The surface this binder covers is a helical stretch of ribosome-recycling factor from Helcococcus, with lysines toward one end, a cluster of arginines toward the other, and an exposed isoleucine between them. The binder is an 88-residue minibinder. All structures and outcomes here are computed rather than measured, with each change judged by how a structure prediction model rates the interface.

Target sequence: MVDKLIKNGKVHLEEHVNKYRESLNTIRAGRANPALVENIGFNYYGTETPIKNAATITVPEARLLVIQPWDASQLKEIEKAILASNIGITPSNDGKVLRLPFPELNESTRKNLVKDVKNKGEQSKIGIRNYRREMIDTVKKAEKDKEISEDERKALEDDVQKLIDEYIKKLDEVTKAKEKELLTI

Starting binder: GLTEEEKFALEFYEKLKKVVDEISEEKKKNPELKAWELEDIFDENYLGGLKEAKKIGSEEALSYFLDLLFGSEEKIDEVVEILKKKEQ

In silico complex, binder last:
Amino acid sequence: MVDKLIKNGKVHLEEHVNKYRESLNTIRAGRANPALVENIGFNYYGTETPIKNAATITVPEARLLVIQPWDASQLKEIEKAILASNIGITPSNDGKVLRLPFPELNESTRKNLVKDVKNKGEQSKIGIRNYRREMIDTVKKAEKDKEISEDERKALEDDVQKLIDEYIKKLDEVTKAKEKELLTI
Amino acid sequence: GLTEEEKFALEFYEKLKKVVDEISEEKKKNPELKAWELEDIFDENYLGGLKEAKKIGSEEALSYFLDLLFGSEEKIDEVVEILKKKEQ
Repeated sequence: MVDKLIKNGKVHLEEHVNKYRESLNTIRAGRANPALVENIGFNYYGTETPIKNAATITVPEARLLVIQPWDASQLKEIEKAILASNIGITPSNDGKVLRLPFPELNESTRKNLVKDVKNKGEQSKIGIRNYRREMIDTVKKAEKDKEISEDERKALEDDVQKLIDEYIKKLDEVTKAKEKELLTI
Repeated sequence: GLTEEEKFALEFYEKLKKVVDEISEEKKKNPELKAWELEDIFDENYLGGLKEAKKIGSEEALSYFLDLLFGSEEKIDEVVEILKKKEQ
């Protein structure tokens, strides 16, 4: 049980950071980014399929995203999925590709989005710290139940803190990258 | 008179100052305190302040909340000084 604590913790924390990263993808920076659409599911012959698995997504210009389905007959299904997704972009369908134009953001909106990102990042860090408490409680219980010694508990607590510090750094890196994206035209 | 947002800003500033003082005092008394014991106090104040800012529901309240948490000492002191003068 405690022998898998760090391994299971790493899996959980990796998933947490990935969910945080995905939550930031819904915050548009005024620049086209394949991450905004690539995981949108559409009906591919009866099976819900992410766009990235059925189309080539390119960004030929900073404010233009182009989706070229490998099978042109799927254009309308992909278009429908994008319209239903609430990204707020109306695609232009020319019978070969979908073009998604991204409007430019003004400076005031950019600054507000940066504040939102900082806030989401701090809330996400609180989630990581709550999980630390769960891990520390597990280690303390194992000592109380005499499964590990006091010295082993102290060593595991240090290992937990090191793991948490690693993932707080990763989360800060994700936040800083998004802030830079929002402040860069 | 202060607006609701400005009252929130001054009250939250005073709360943060007390928390910082409390943590500083506890670290002096017990230098072996674990990081998570101190961070829980900050996290509760973060969530409490965010809840209060959202209850007001204005962009100004959220801006004060974030500025007080992430702003430089210079900017925070300037904002608080202006608000305290207005309170008179």

The binder's second helix sets Glu39, Asp40 and Asp43 against the target's arginines, flanked by Trp36 and Tyr46. Its third helix lies over target Lys115 and Lys118. Each design is made from, and compared with, the parent sequence, meaning the best one so far.

The first design combines Asp43Asn and Leu47Gln in the second helix, and predicted binding is greatly reduced. In the parent, Asp43 forms a salt bridge with target Arg129, and both residues rest against target Ile126. The mutations remove a charge and make a hydrophobic side chain polar. Either could be costly, but the model cannot place this binder reliably.

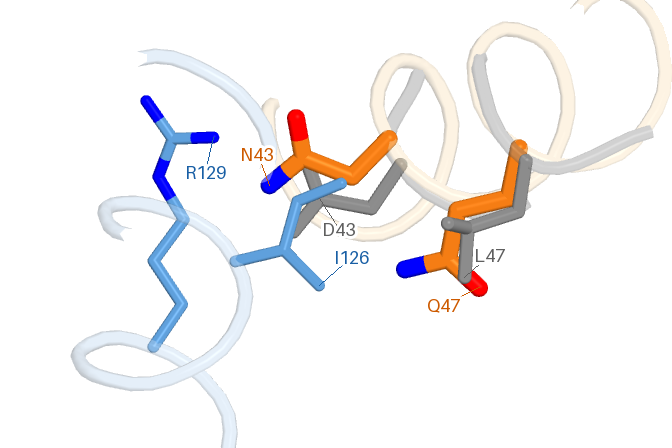
Asp43Asn and Leu47Gln overlaid on the parent's pose near target Ile126 and Arg129, with old side chains gray, new ones orange and target residues blue. Here and below, any dashes link polar atoms that lie close in one sampled model; the discussion ignores those that don't recur across predictions.

Glu4Lys in the first helix, paired with Leu69Tyr in the third, far outperforms the parent in silico. Position 4 has no lasting target contact in either form. Tyr69 just grazes target Glu122, where leucine had no steady partner, and binder Trp36 loses its contact with target Gln161. These small shifts do not explain so large a gain. Both mutations enter the parent sequence.

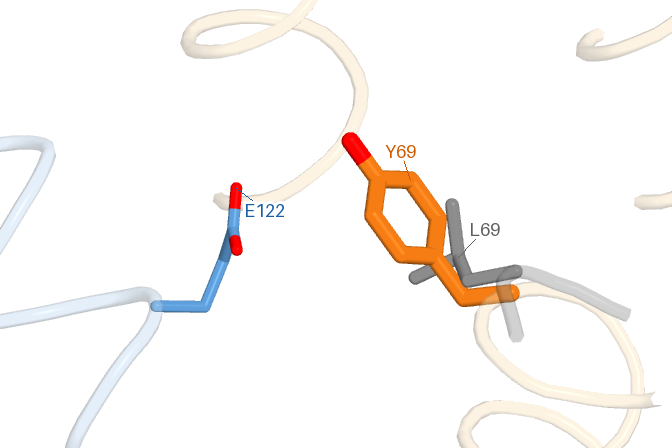
Leu69Tyr beside target Glu122.

With Asp43Asn and Tyr46Phe, the binder is much less likely to bind, by the model. Tyr46 normally hydrogen-bonds to target Asn119 while its ring lies against Glu122 and Ile126. Phenylalanine lacks the hydroxyl for that bond, asparagine lacks the charge for the bridge to target Arg129, and no dependable complex emerges. Asp43Asn is a recurring suspect, though it has not been tested alone.

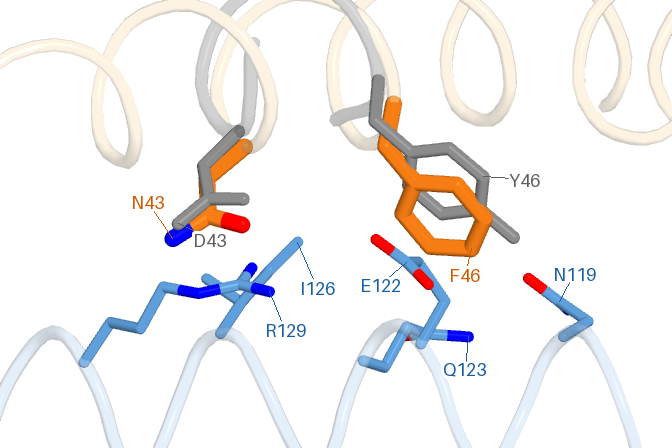
Asp43Asn and Tyr46Phe overlaid on the parent's pose, with target Asn119, Glu122, Ile126 and Arg129.

The next design carries Glu39Gln and Asp67Leu and is predicted to bind more weakly. Gln39 still leans on target Arg129 but gives up glutamate's salt bridges to Arg129 and Arg132. On the third helix, Leu67 loses the bridge that aspartate made to target Lys115. New contacts appear elsewhere, including one from binder Lys34 to target Glu157, but they apparently cannot make up for the missing charge pairs.

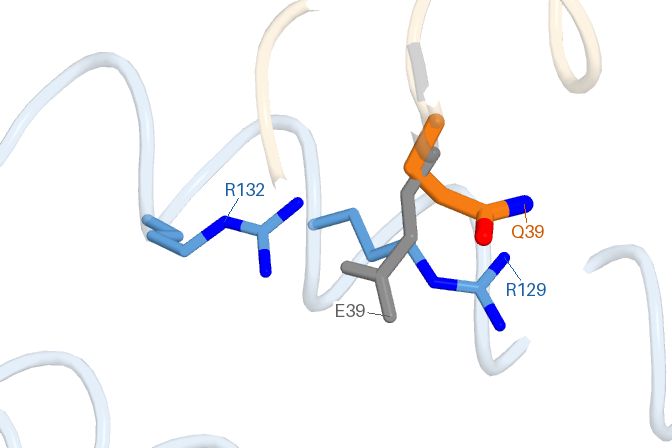
Glu39Gln with target Arg129 and Arg132.

Tyr46Phe together with Leu66Tyr underperforms in silico. Phe46 sits among target Asn119, Glu122, Gln123 and Ile126, but without the hydrogen bond to Asn119. In the third helix, Leu66 touched both target Lys115 and Asn119, whereas Tyr66 keeps only the lysine. Each mutation thus removes an interaction with Asn119, a plausible shared cause.

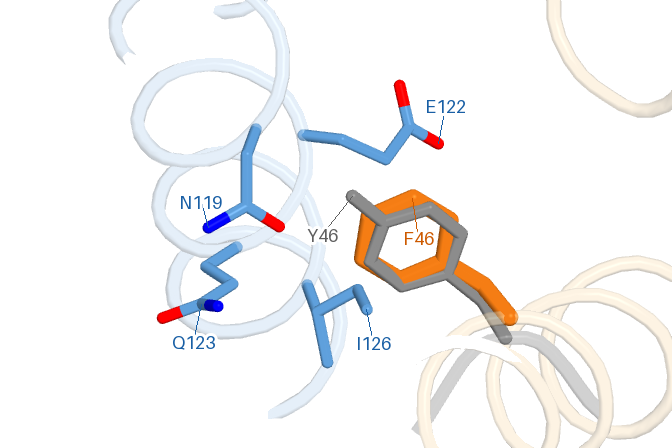
Tyr46Phe among target Asn119, Glu122, Gln123 and Ile126.

Two neighboring mutations in the third helix, Tyr69Ile and Phe70Tyr, are predicted to destabilize the complex severely. Ile69 loses the light touch on target Glu122. Tyr70 keeps phenylalanine's contacts with target Lys118 and Glu122 and even adds a hydrogen bond to the Lys118 backbone. The contacts leave the size of the drop unexplained, and an extra hydrogen bond clearly does not guarantee a better design.

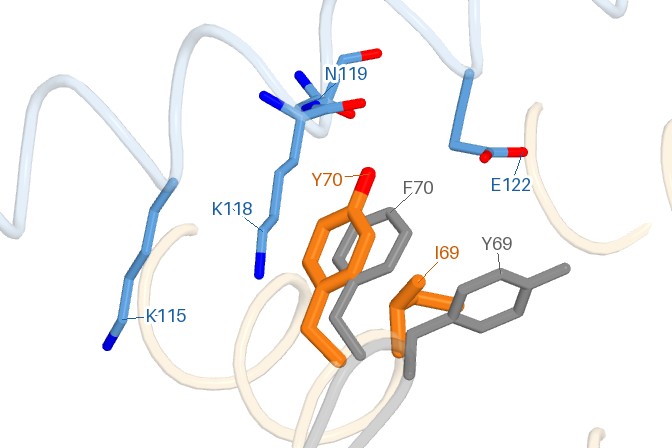
Tyr69Ile and Phe70Tyr near target Lys115, Lys118, Asn119 and Glu122.

When Tyr46Arg accompanies Leu66Tyr, predicted binding falls sharply. The model finds no convincing arrangement for the two proteins. This design differs from the earlier Tyr46Phe and Leu66Tyr pair only at position 46, so arginine looks a poorer fit there than phenylalanine. A flexible, charged chain probably cannot replace a ring against target Ile126, even with acidic Glu122 nearby.

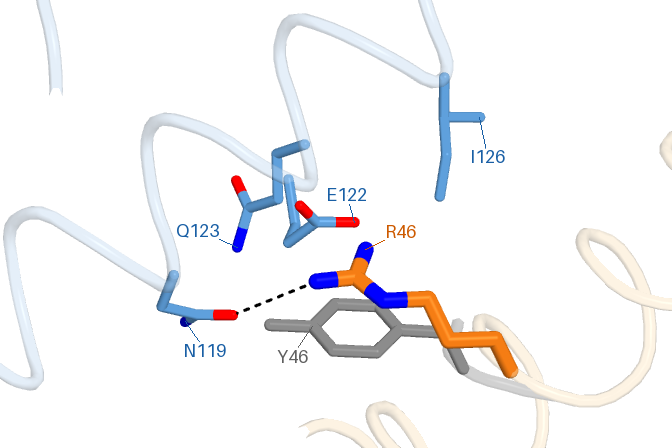
Tyr46Arg with target Asn119, Glu122, Gln123 and Ile126.

Glu39Arg and Asp43Gly make a design that the model finds far less likely to bind. Both original acids pair with target Arg129, and Glu39 also reaches target Arg132. The variant's placement is uncertain, but the chemistry suggests trouble: arginine brings positive charge to a positive patch, while glycine removes a salt bridge and tends to loosen helices.

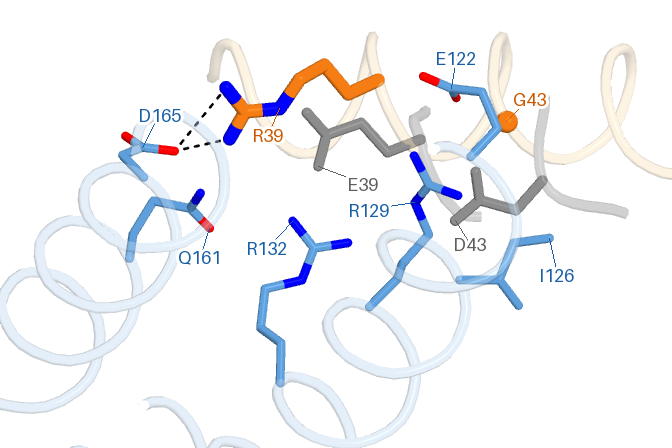
Glu39Arg and Asp43Gly with target residues including Ile126, Arg129 and Arg132.

For Leu50Glu with Tyr69Met, predicted binding is reduced. Leu50, on the second helix, rests against target Gln123, and glutamate replaces that contact with hydrogen bonds to Gln123 and Asn119. Met69 has no steady contact where tyrosine brushed target Glu122. The new bonds may not repay the cost of stripping water from a carboxylate, or the loss of Tyr69 may dominate.

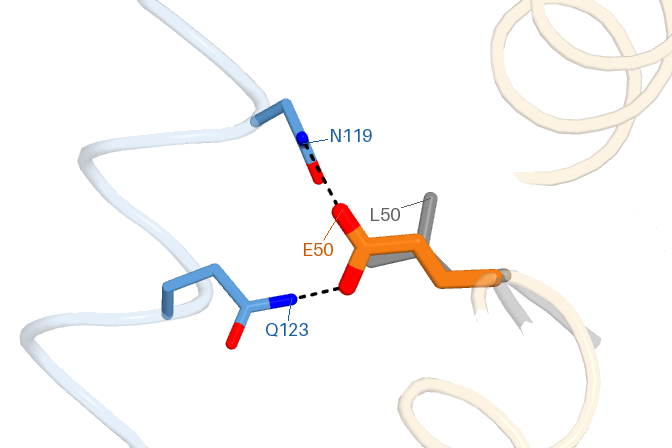
Leu50Glu beside target Asn119 and Gln123.

Lys34Tyr, in the loop before the second helix, comes with Phe70Trp, and the pair is predicted to bind more weakly. Tyr34 turns a marginal contact with target Glu157 into a hydrogen bond, but binder Trp36 loses its own contact with that glutamate. Trp70 stays on target Glu122 and leaves Lys118, so a larger ring does not buy broader coverage here.

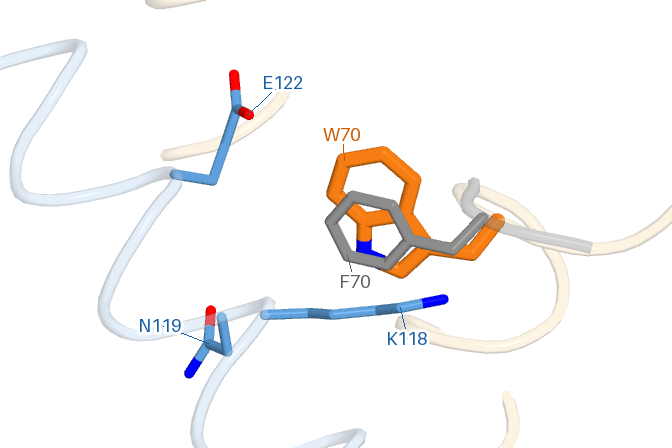
Phe70Trp near target Lys118, Asn119 and Glu122.

A design with Glu39Pro and Asp67Trp underperforms by a wide margin in silico. It removes the acids that pair with target Arg129, Arg132 and Lys115, and the model no longer settles on a binding mode. Glutamine and leucine removed the same charges with less harm, so the extra penalty may come from proline disturbing the helix or from tryptophan's bulk.

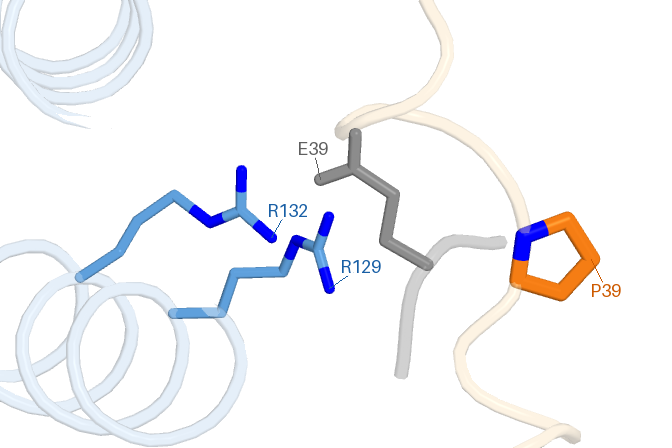
Glu39Pro overlaid on the parent's pose, with target Arg129 and Arg132.

With Ser63Tyr and Leu66Ile in the third helix, the binder is predicted to bind more tightly. Ser63 offered a hydrogen bond to target Lys115. Tyr63 instead spreads across target Asn112, Lys115 and Asp116 and hydrogen-bonds to the aspartate, while Ile66 preserves leucine's contacts with target Lys115 and Asn119. The tyrosine's wider reach is an appealing explanation, although the two effects are not separated. This becomes the parent sequence.

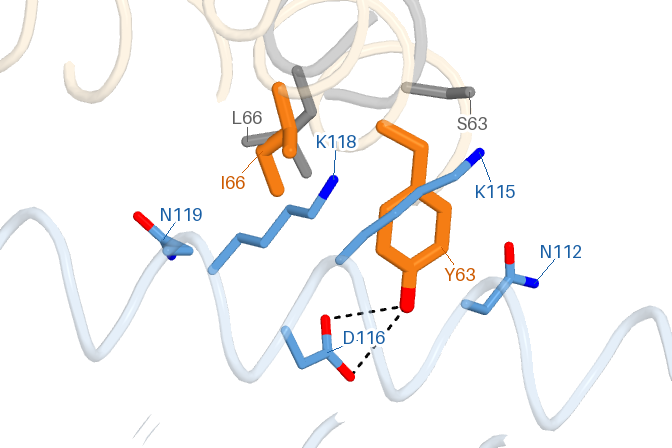
Ser63Tyr and Leu66Ile with target Asn112, Lys115, Asp116, Lys118 and Asn119.

Tyr46Trp and Phe70His exchange two rings for others, and predicted binding is greatly reduced. Trp46 covers target Asn119, Glu122, Gln123 and Ile126 but, like phenylalanine before it, makes no hydrogen bond to Asn119. The smaller, more polar His70 keeps target Glu122 and loses Lys118. Being aromatic is apparently not enough at one or both positions.

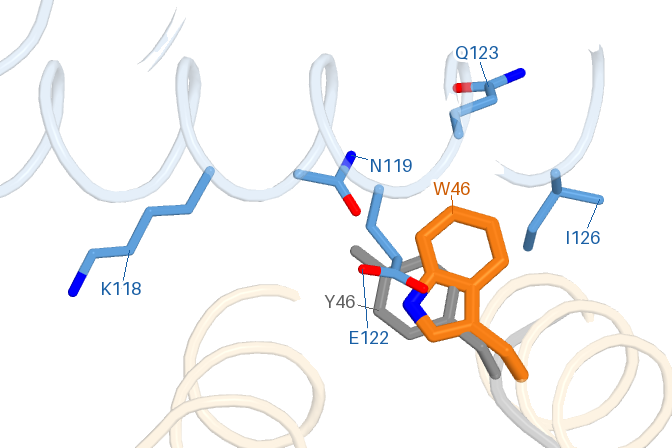
Tyr46Trp among target Lys118, Asn119, Glu122, Gln123 and Ile126.

Asp40Asn plus Tyr63Arg is predicted to destabilize the complex markedly. At binder position 40, a salt bridge to target Arg133 becomes a hydrogen bond. Arg63 gains a salt bridge to target Asp116 and still touches Asn112, but no longer lies along Lys115. Binder Tyr69 and Phe70 also lose contact with target Glu122. The new charge pair seems a poor trade for these losses.

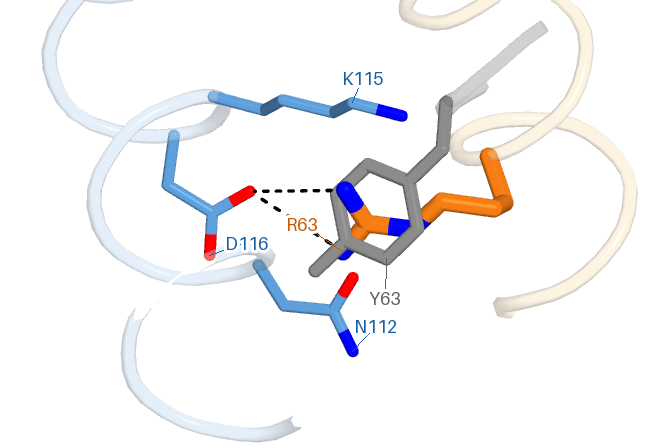
Tyr63Arg with target Asn112, Lys115 and Asp116.

Tyr63Ser and Tyr69Leu restore two starting residues, leaving a design much less likely to bind, by the model. Ser63 recovers its hydrogen bond to target Lys115 but gives up the ring's broad contact from Asn112 to Asp116. Leu69 loses target Glu122, which Tyr69 rests against in this parent. The result suggests that at least one of these tyrosines matters a good deal.

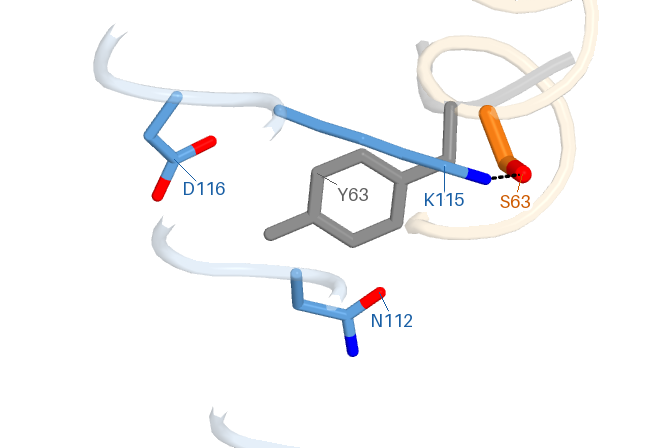
Tyr63Ser beside target Asn112, Lys115 and Asp116.

Glu26Lys in the first helix is combined with Asn45Phe in the second, and predicted binding is improved. Neither position makes a lasting target contact before or after, and binder Tyr69 no longer rests on target Glu122, so the contacts do not explain the gain. An effect on the binder's own fold or overall charge is possible. Both mutations are kept.

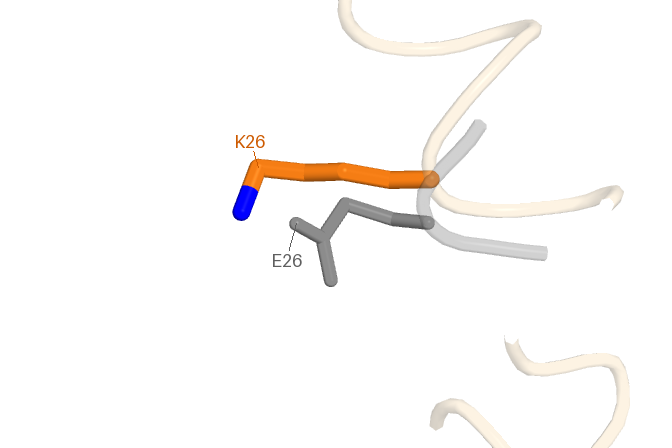
Glu26Lys, with no target residue close enough to be drawn.

That design is the best overall. It carries Glu4Lys, Glu26Lys, Asn45Phe, Ser63Tyr, Leu66Ile and Leu69Tyr, far outperforms the starting binder in silico, and has a confidently predicted interface.

Final binder: GLTKEEKFALEFYEKLKKVVDEISEKKKKNPELKAWELEDIFDEFYLGGLKEAKKIGSEEALYYFIDLYFGSEEKIDEVVEILKKKEQ

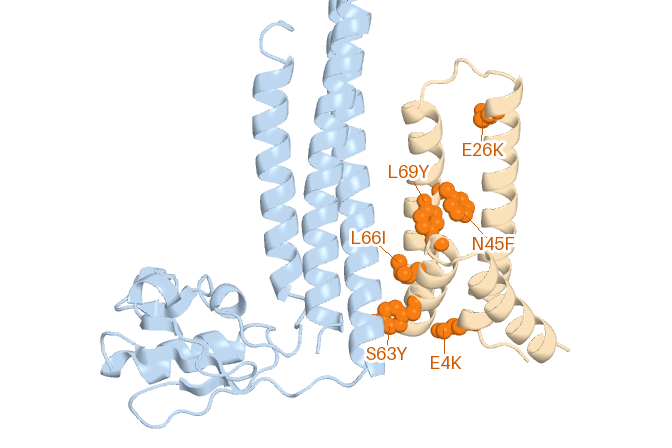
The whole final complex, with the target pale blue, the binder pale orange and side chains that differ from the start as orange spheres.

Against this target, the predictions favor acids facing the positive residues: binder Glu39, Asp40 and Asp43 opposite target Arg129, Arg132 and Arg133, and binder Asp67 opposite target Lys115. Around them sit hydrophobic side chains, with Trp36 on target Arg132, Ile136 and Glu157, Leu47 on target Ile126, and Leu50 on target Gln123. Tyrosine suits binder positions 46 and 63, where it combines ring contact with a hydrogen bond, to target Asn119 and Asp116 respectively. The third helix does best with an aliphatic residue at 66 and phenylalanine at 70, spanning target Lys118 and Glu122. Binder Tyr69 is also worth keeping despite its tenuous contact, since every design that replaced it fared worse.

The predictions disfavor neutralizing or reversing those acids, putting proline or glycine in their place, and swapping the rings at 46 and 70, even for close relatives. Because mutations came in pairs, these preferences are inferences, firmest where several designs agree.